Designing a minibinder for a bacterial DUF4426 domain-containing protein

The target is a bacterial DUF4426 domain-containing protein, possibly just one domain of it.

Target sequence: MKNLLNSLAKILIFSALSFTFISQSASAENVLETPDYIIHYNAFNSTAIDATAAKQNNLIRSKYTGMLNIAVFKKQADDSTVPVKSINRGTVENLLRQQQSLTFKTIVEGSAKNRAIYYIASFRFADEEQMNFAIELQPDPNQAPIKLTLTQVFYVQ

Starting binder: MRRKLTREQVLKTLKYLRGMDWDDEELYRFIRGFYLMMGYDKEEVDRFLKENFDYLKRAYREFRRR

All the structures and effects on binding described here come from computer prediction, not from laboratory measurement.

1. Q: What does F30W do in the binder's second helix? A: It is expected to enhance affinity. Phe30 only grazes the target's Asn114 and Ala116, whereas Trp30 rests against the target's Phe73. The larger ring probably helps by reaching an aromatic partner. This mutant becomes the working design.

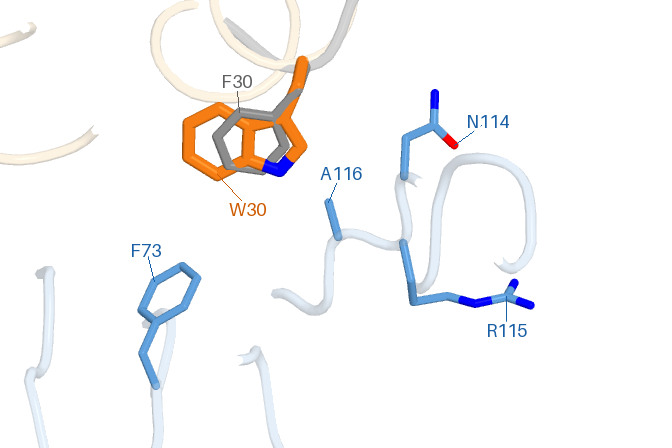
F30W near the target's Phe73, Asn114 and Ala116, with the old side chain gray, the new one orange and target residues blue. Each close-up shows one of several predicted models, with close polar atoms joined by dashes; the text goes by what most predictions agree on, which may be fewer bonds.

2. Q: How does K42Y, in the third helix, fare? A: Predicted affinity decreases sharply, so Lys42 stays. The lysine lies at the edge of contact with the target's Asp50, while tyrosine finds no lasting partner. Losing a positive charge near an acid may matter, though so faint a contact hardly explains so large a drop.

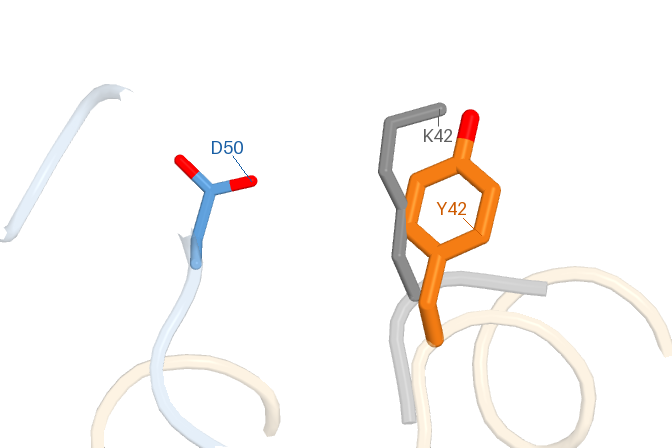
K42Y beside the target's Asp50.

3. Q: What happens with T13I + M37L, in the first and second helices? A: The pair comes out ahead in the prediction and becomes the working design. Ile13 lies against the target's His40 as threonine did, but with a wholly nonpolar surface. Leu37 keeps methionine's backbone hydrogen bond to the target's Asn69 and its contact with Tyr118, while giving up Ile49 and Ile107. Elsewhere, the binder's Met20 gains the target's Asn114, its Trp22 and Glu26 lose their bonds to Lys113, and its Phe34 leaves Phe73. The contacts do not clearly explain the gain, and neither substitution can be credited alone.

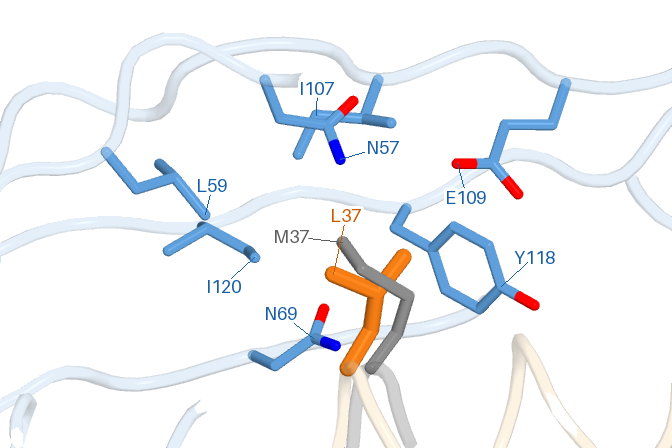
M37L among the target's Asn69, Ile107 and Tyr118.

4. Q: What about D21E + W22Y, in the loop between those helices? A: This mutant ranks far lower and is set aside. Asp21 forms a salt bridge with the target's Lys113, which the longer Glu21 merely brushes. Tyr22 keeps tryptophan's contact with the target's Asn114, and the binder's Trp30 regains contact with Phe73. The lost bridge is a plausible cause, suggesting that reach matters along with charge, but the smaller ring could contribute.

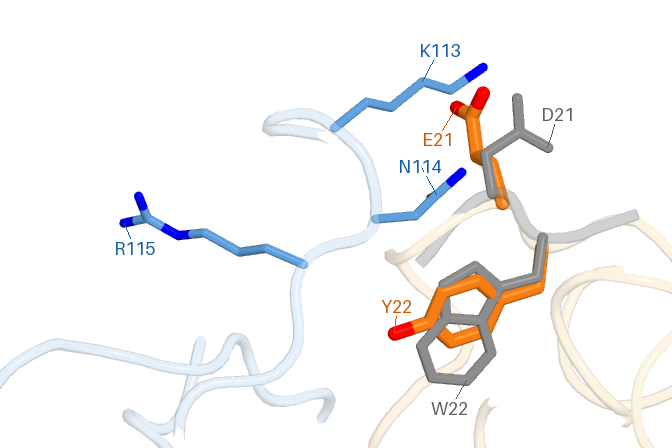
D21E + W22Y near the target's Lys113, Asn114 and Arg115.

5. Q: What is the effect of Y16M, in the first helix? A: It is expected to hurt badly, and Tyr16 is kept. Tyrosine leans on the target's Ile38 while its backbone hydrogen-bonds to Thr81. With methionine, the model cannot place the binder reliably. Methionine has the same backbone groups, so the side chain presumably influences whether this arrangement holds.

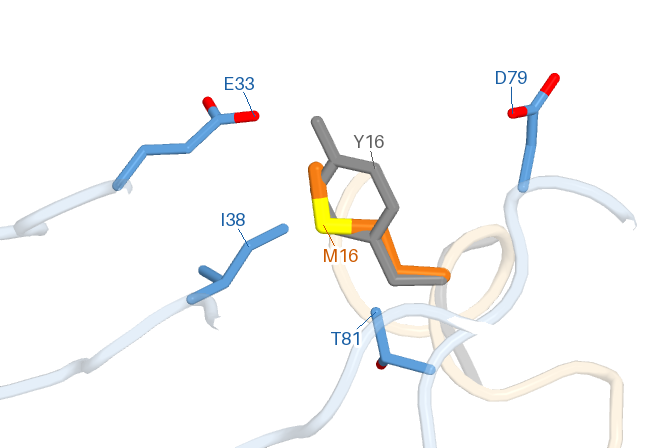
Y16M near the target's Ile38 and Thr81.

6. Q: How does M38E + Y40L, at the end of the second helix, compare? A: It comes out far behind in the prediction and is dropped. Met38 nestles against the target's His40, Tyr41 and Asn69, with a backbone hydrogen bond to Asn42, while the binder's Tyr40 only skims Ala48. The mutant has no dependable docked position. Burying a carboxylate in methionine's place is probably costly, although the leucine may share the blame.

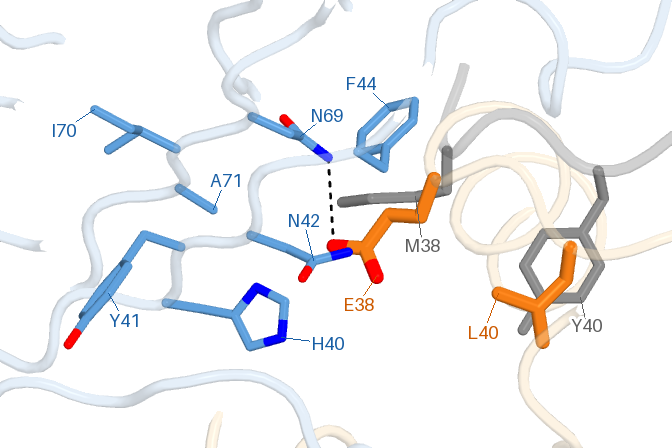
M38E + Y40L near the target's His40, Tyr41, Asn42 and Asn69.

7. Q: What follows from Y16R + W30F, one substitution in each of the first two helices? A: Predicted affinity increases, and this becomes the working design. Arg16 preserves tyrosine's contact with the target's Ile38 and the backbone bonds to Thr81. Trp30 by now only skirts the target's Phe73, Ala116 and Tyr118; the restored Phe30 settles against Ala116, and the binder's Phe34 recovers Phe73. Arginine and tyrosine both end in flat, hydrogen-bonding groups, which might explain why they suit a site that methionine does not. Either substitution could supply the gain, but tryptophan's earlier advantage seems to depend on its surroundings.

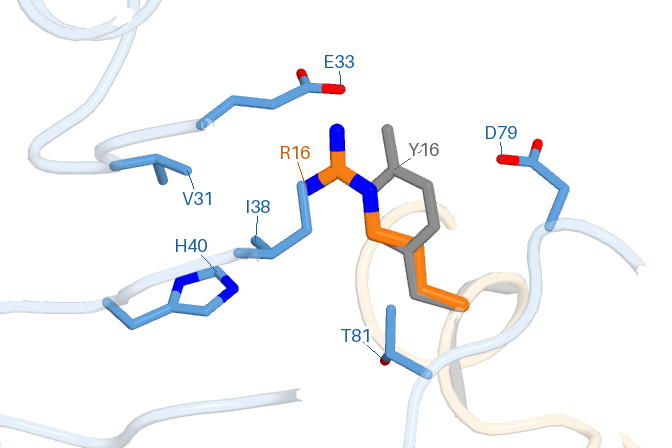
Y16R near the target's Glu33, Ile38 and Thr81.

8. Q: Where does R16H + R18W, in the first helix and the following loop, land? A: It ranks much lower, so both arginines remain. Arg16 contacts the target's Ile38 and Thr81, and Arg18 hydrogen-bonds to the backbone of Asp78 while lying along Ser80. The mutant's placement is too uncertain to read. Removing both positive charges near an acidic stretch of the target may be responsible, as may the stiffer rings.

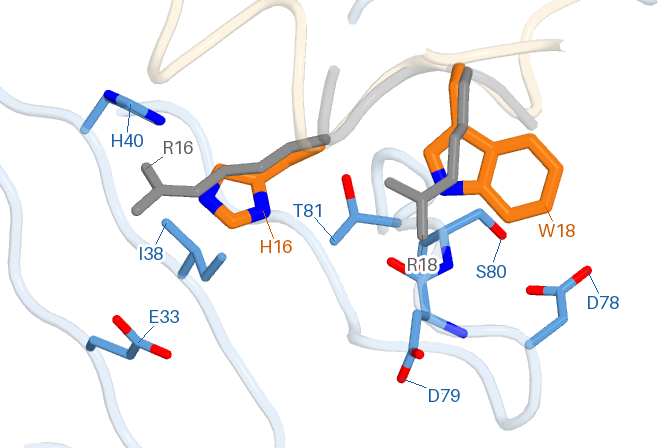
R16H + R18W near the target's Ile38, Asp78, Ser80 and Thr81.

9. Q: What do the loop substitutions R18T + Y40I bring? A: They are expected to reduce affinity greatly and are not kept. Thr18 lacks arginine's bond to the target's Asp78 and scarcely reaches Ser80. Ile40, like tyrosine, is marginal to the target's Ala48, and the binder's Asp21 loses its backbone bond to Asn114. Threonine looks too short, though Y40I could also disturb the binder's own fold.

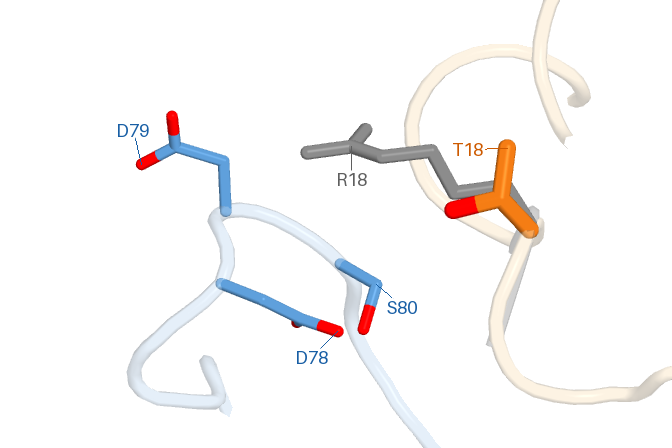
R18T beside the target's Asp78, Asp79 and Ser80.

10. Q: How does the second helix respond to F34S + L37V? A: Predicted affinity falls steeply, and the working design stands. Phe34 sits among the target's His40, Phe73 and Tyr118, with a backbone bond to Tyr118, which Leu37 also touches. No trustworthy complex emerges for the mutant. Both replacements are smaller and less favorable in a helix, so they probably leave this aromatic patch poorly covered.

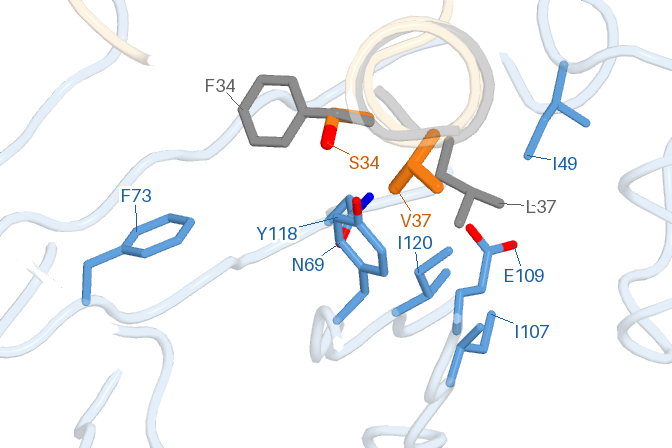
F34S + L37V laid onto the earlier design's pose, near the target's Asn69, Phe73 and Tyr118.

11. Q: What does R18Y do by itself in the loop? A: It comes out behind in the prediction, so Arg18 stays. Tyrosine retains the bond to the target's Asp78 backbone and spreads over Asp78, Asp79 and Ser80. The binder's Arg16 gains a bond to the backbone of Asp79 but also approaches the like-charged Lys75. Added contact apparently cannot offset that repulsion or the loss of a positive charge near two aspartates.

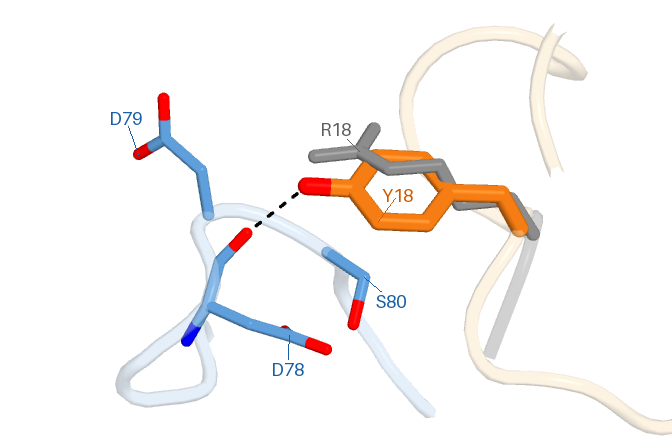
R18Y beside the target's Asp78, Asp79 and Ser80.

12. Q: What comes of I13V + L17K in the first helix? A: The pair is expected to hurt severely and is discarded. The shorter Val13 nearly loses touch with the target's His40. Lys17 still meets the target's Phe73, as leucine did, and adds a hydrogen bond to Thr81. However, the binder's Phe34 loses Phe73, and its Arg16 nears the target's Lys75. Thinner packing and a charge beside an aromatic ring probably outweigh the new bond.

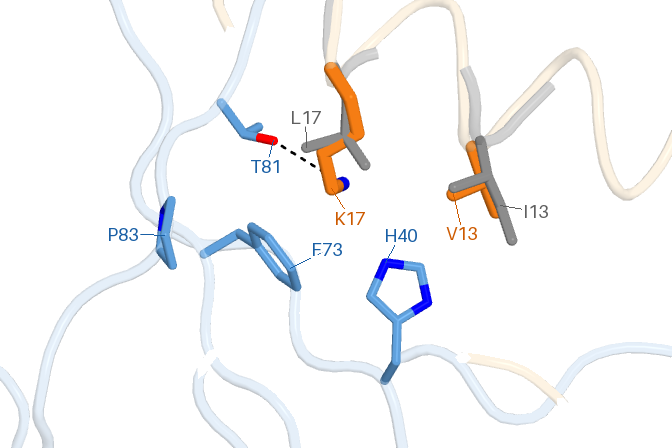
I13V + L17K near the target's His40, Phe73 and Thr81.

13. Q: And I13E + F34L, across the first two helices? A: This mutant ranks far lower and is not adopted. Ile13 and Phe34 both cover the target's His40, and Phe34 also meets Phe73 and Tyr118. The prediction finds no convincing way to dock the mutant. A charge at 13 and the loss of the ring at 34 could each weaken this shared packing.

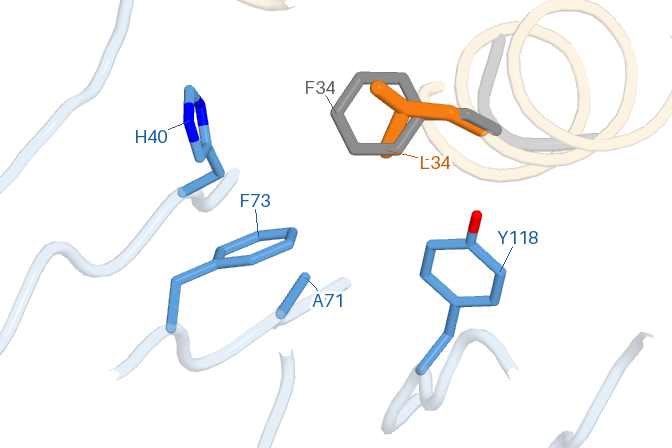
F34L among the target's His40, Ala71, Phe73 and Tyr118.

14. Q: How does D21H + L37N, in the loop and second helix, turn out? A: Predicted affinity decreases greatly, so Asp21 and Leu37 remain. Asp21 pairs with the target's Lys113 and makes a backbone bond to Asn114, while Leu37 rests on Tyr118 and bonds through its backbone to Asn69. The mutant's binding mode is unresolved. Histidine removes the negative charge and asparagine makes a nonpolar contact polar; either might account for the drop.

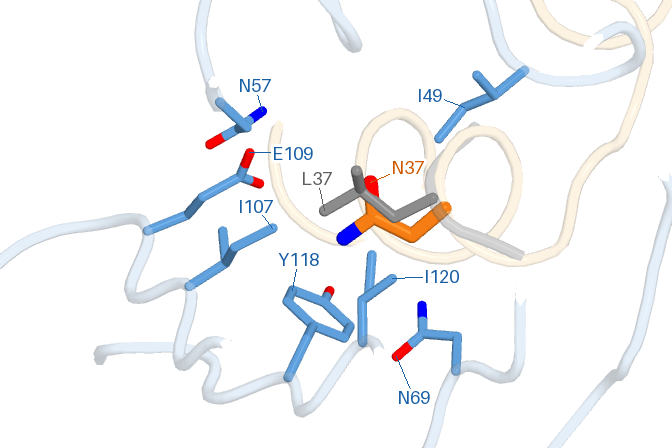
L37N laid onto the earlier design's pose, near the target's Asn69, Ile107 and Tyr118.

15. Q: What is the result of G19Y + K42E, in the loop and third helix? A: It comes out well behind in the prediction, by a large margin, and is left aside. Gly19 hardly meets the target's Ser80, whereas Tyr19 contacts Ser80 and hydrogen-bonds to Asp78. The binder's Arg18 gains a salt bridge to Asp78, and a backbone bond to Asn114 passes from its Asp21 to its Met20. But Glu42 sets a negative charge against the target's Asp50, where lysine lay, and the binder's Arg3 loses its bond to Asn42. Repulsion would fit the K42Y result, though losing glycine's flexibility may also cost.

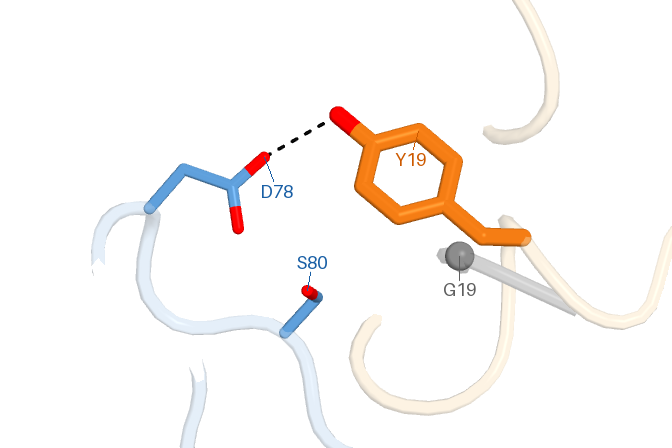
G19Y beside the target's Asp78 and Ser80.

16. Q: What does M20P do in the same loop? A: It is expected to reduce affinity sharply, and Met20 is retained. Methionine spans the target's Val82, Pro83 and Asn114, while proline only brushes Thr81 and Asn114. The binder's Arg18 loses its bond to Asp78, and its Asp21 and Trp22 lose theirs to Asn114, although its Phe30 gains Phe73. Proline's rigid backbone probably reshapes the whole loop.

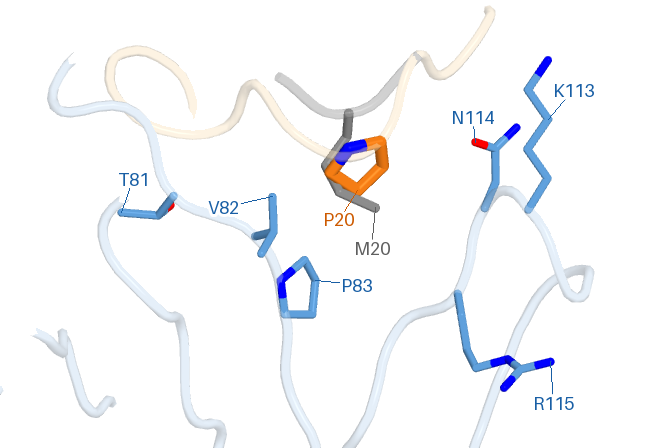
M20P near the target's Val82, Pro83 and Asn114.

17. Q: How about M38H + G39L, where the second helix ends? A: The mutant ranks much lower, leaving the working design unchanged. Met38 fits against the target's His40, Tyr41 and Asn69, and Gly39 lies just within reach of Phe44 and Ala48. The model gives no reliable placement afterward. Histidine may lack methionine's pliability, and leucine may not tolerate a turn that suits glycine.

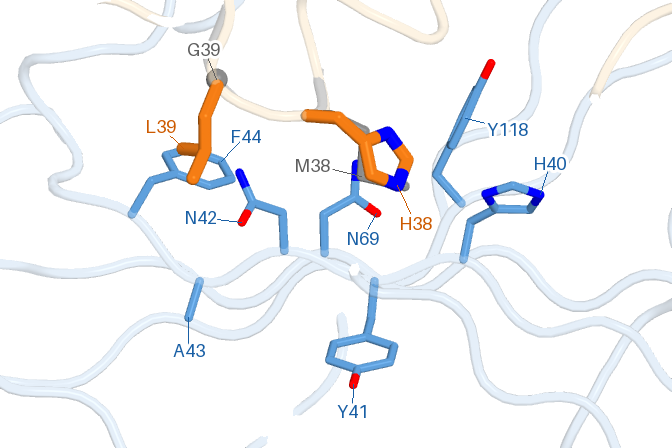
M38H + G39L laid onto the earlier design's pose, near the target's His40, Tyr41, Phe44 and Asn69.

18. Q: What happens with the loop substitutions R18N + G39I? A: Predicted affinity drops heavily, and neither is carried forward. Arg18 reaches the target's Asp78 and Ser80, while Gly39 has only glancing contact with Phe44 and Ala48. The mutant cannot be docked with confidence. Asparagine lacks arginine's length and charge, and isoleucine may crowd the turn, but their effects cannot be separated.

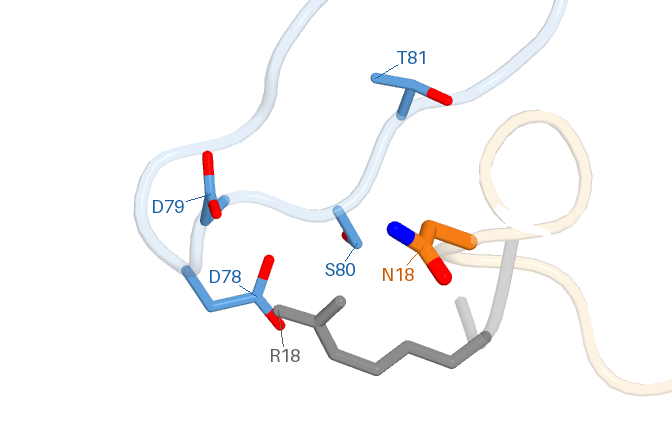
R18N laid onto the earlier design's pose, beside the target's Asp78 and Ser80.

19. Q: How does L36F + M38R fare in the second helix? A: It is expected to hurt and is not kept. Phe36, like leucine, only grazes the target's Ile49. Arg38 retains the target's His40 and Tyr41 and the backbone bond to Asn42, adding contact with Asn42 and a bond to Tyr41's backbone, but losing Asn69. The binder's Leu37 gains Ile120 while its Phe34 loses Phe73. A long, flexible chain appears to fit at 38, though a charged one may suit it less well than methionine.

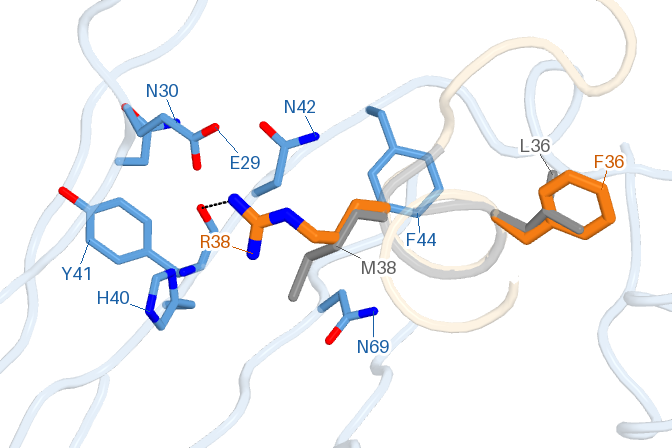
L36F + M38R near the target's His40, Tyr41, Asn42 and Asn69.

The best design is mutant 7, which differs from the start by T13I + Y16R + M37L. It ranks far higher than the starting binder, and its interface is predicted with confidence.

Final binder: MRRKLTREQVLKILKRLRGMDWDDEELYRFIRGFYLLMGYDKEEVDRFLKENFDYLKRAYREFRRR

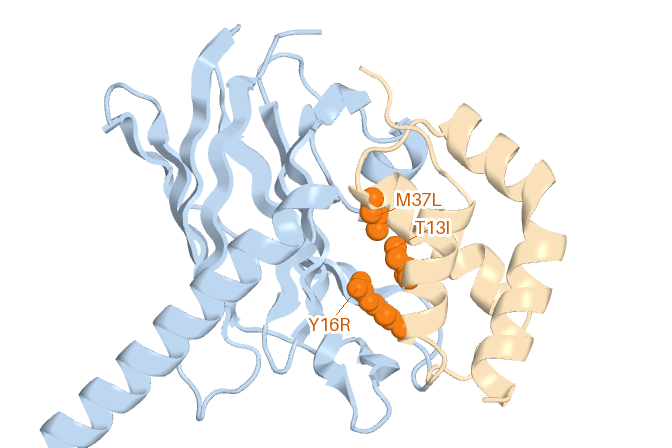
The final complex, with the target pale blue, the binder pale orange and side chains that differ from the start as orange spheres.

What does this target want from a binder? The predictions favor nonpolar cover for its His40, Phe73 and Tyr118, supplied by the binder's Ile13, Leu17, Phe34 and Leu37, with flexible Met38 alongside and Phe30 against the target's Ala116. At binder position 16 they favor arginine or tyrosine, lying on the target's Ile38 with backbone bonds to Thr81. In the loop they favor long, positive Arg18 for the target's Asp78, Met20 for Val82 and Pro83, short, acidic Asp21 for Lys113, and Trp22 for Asn114. Position 42 does best with lysine, near the target's Asp50.

The predictions argue against smaller or charged residues on the aromatic patch, methionine at 16, proline at 20, and probably bulky replacements for the binder's glycines. Many of these preferences rest on paired substitutions and remain tentative. Extra contacts alone are a poor guide, since several mutants add hydrogen bonds and still rank lower.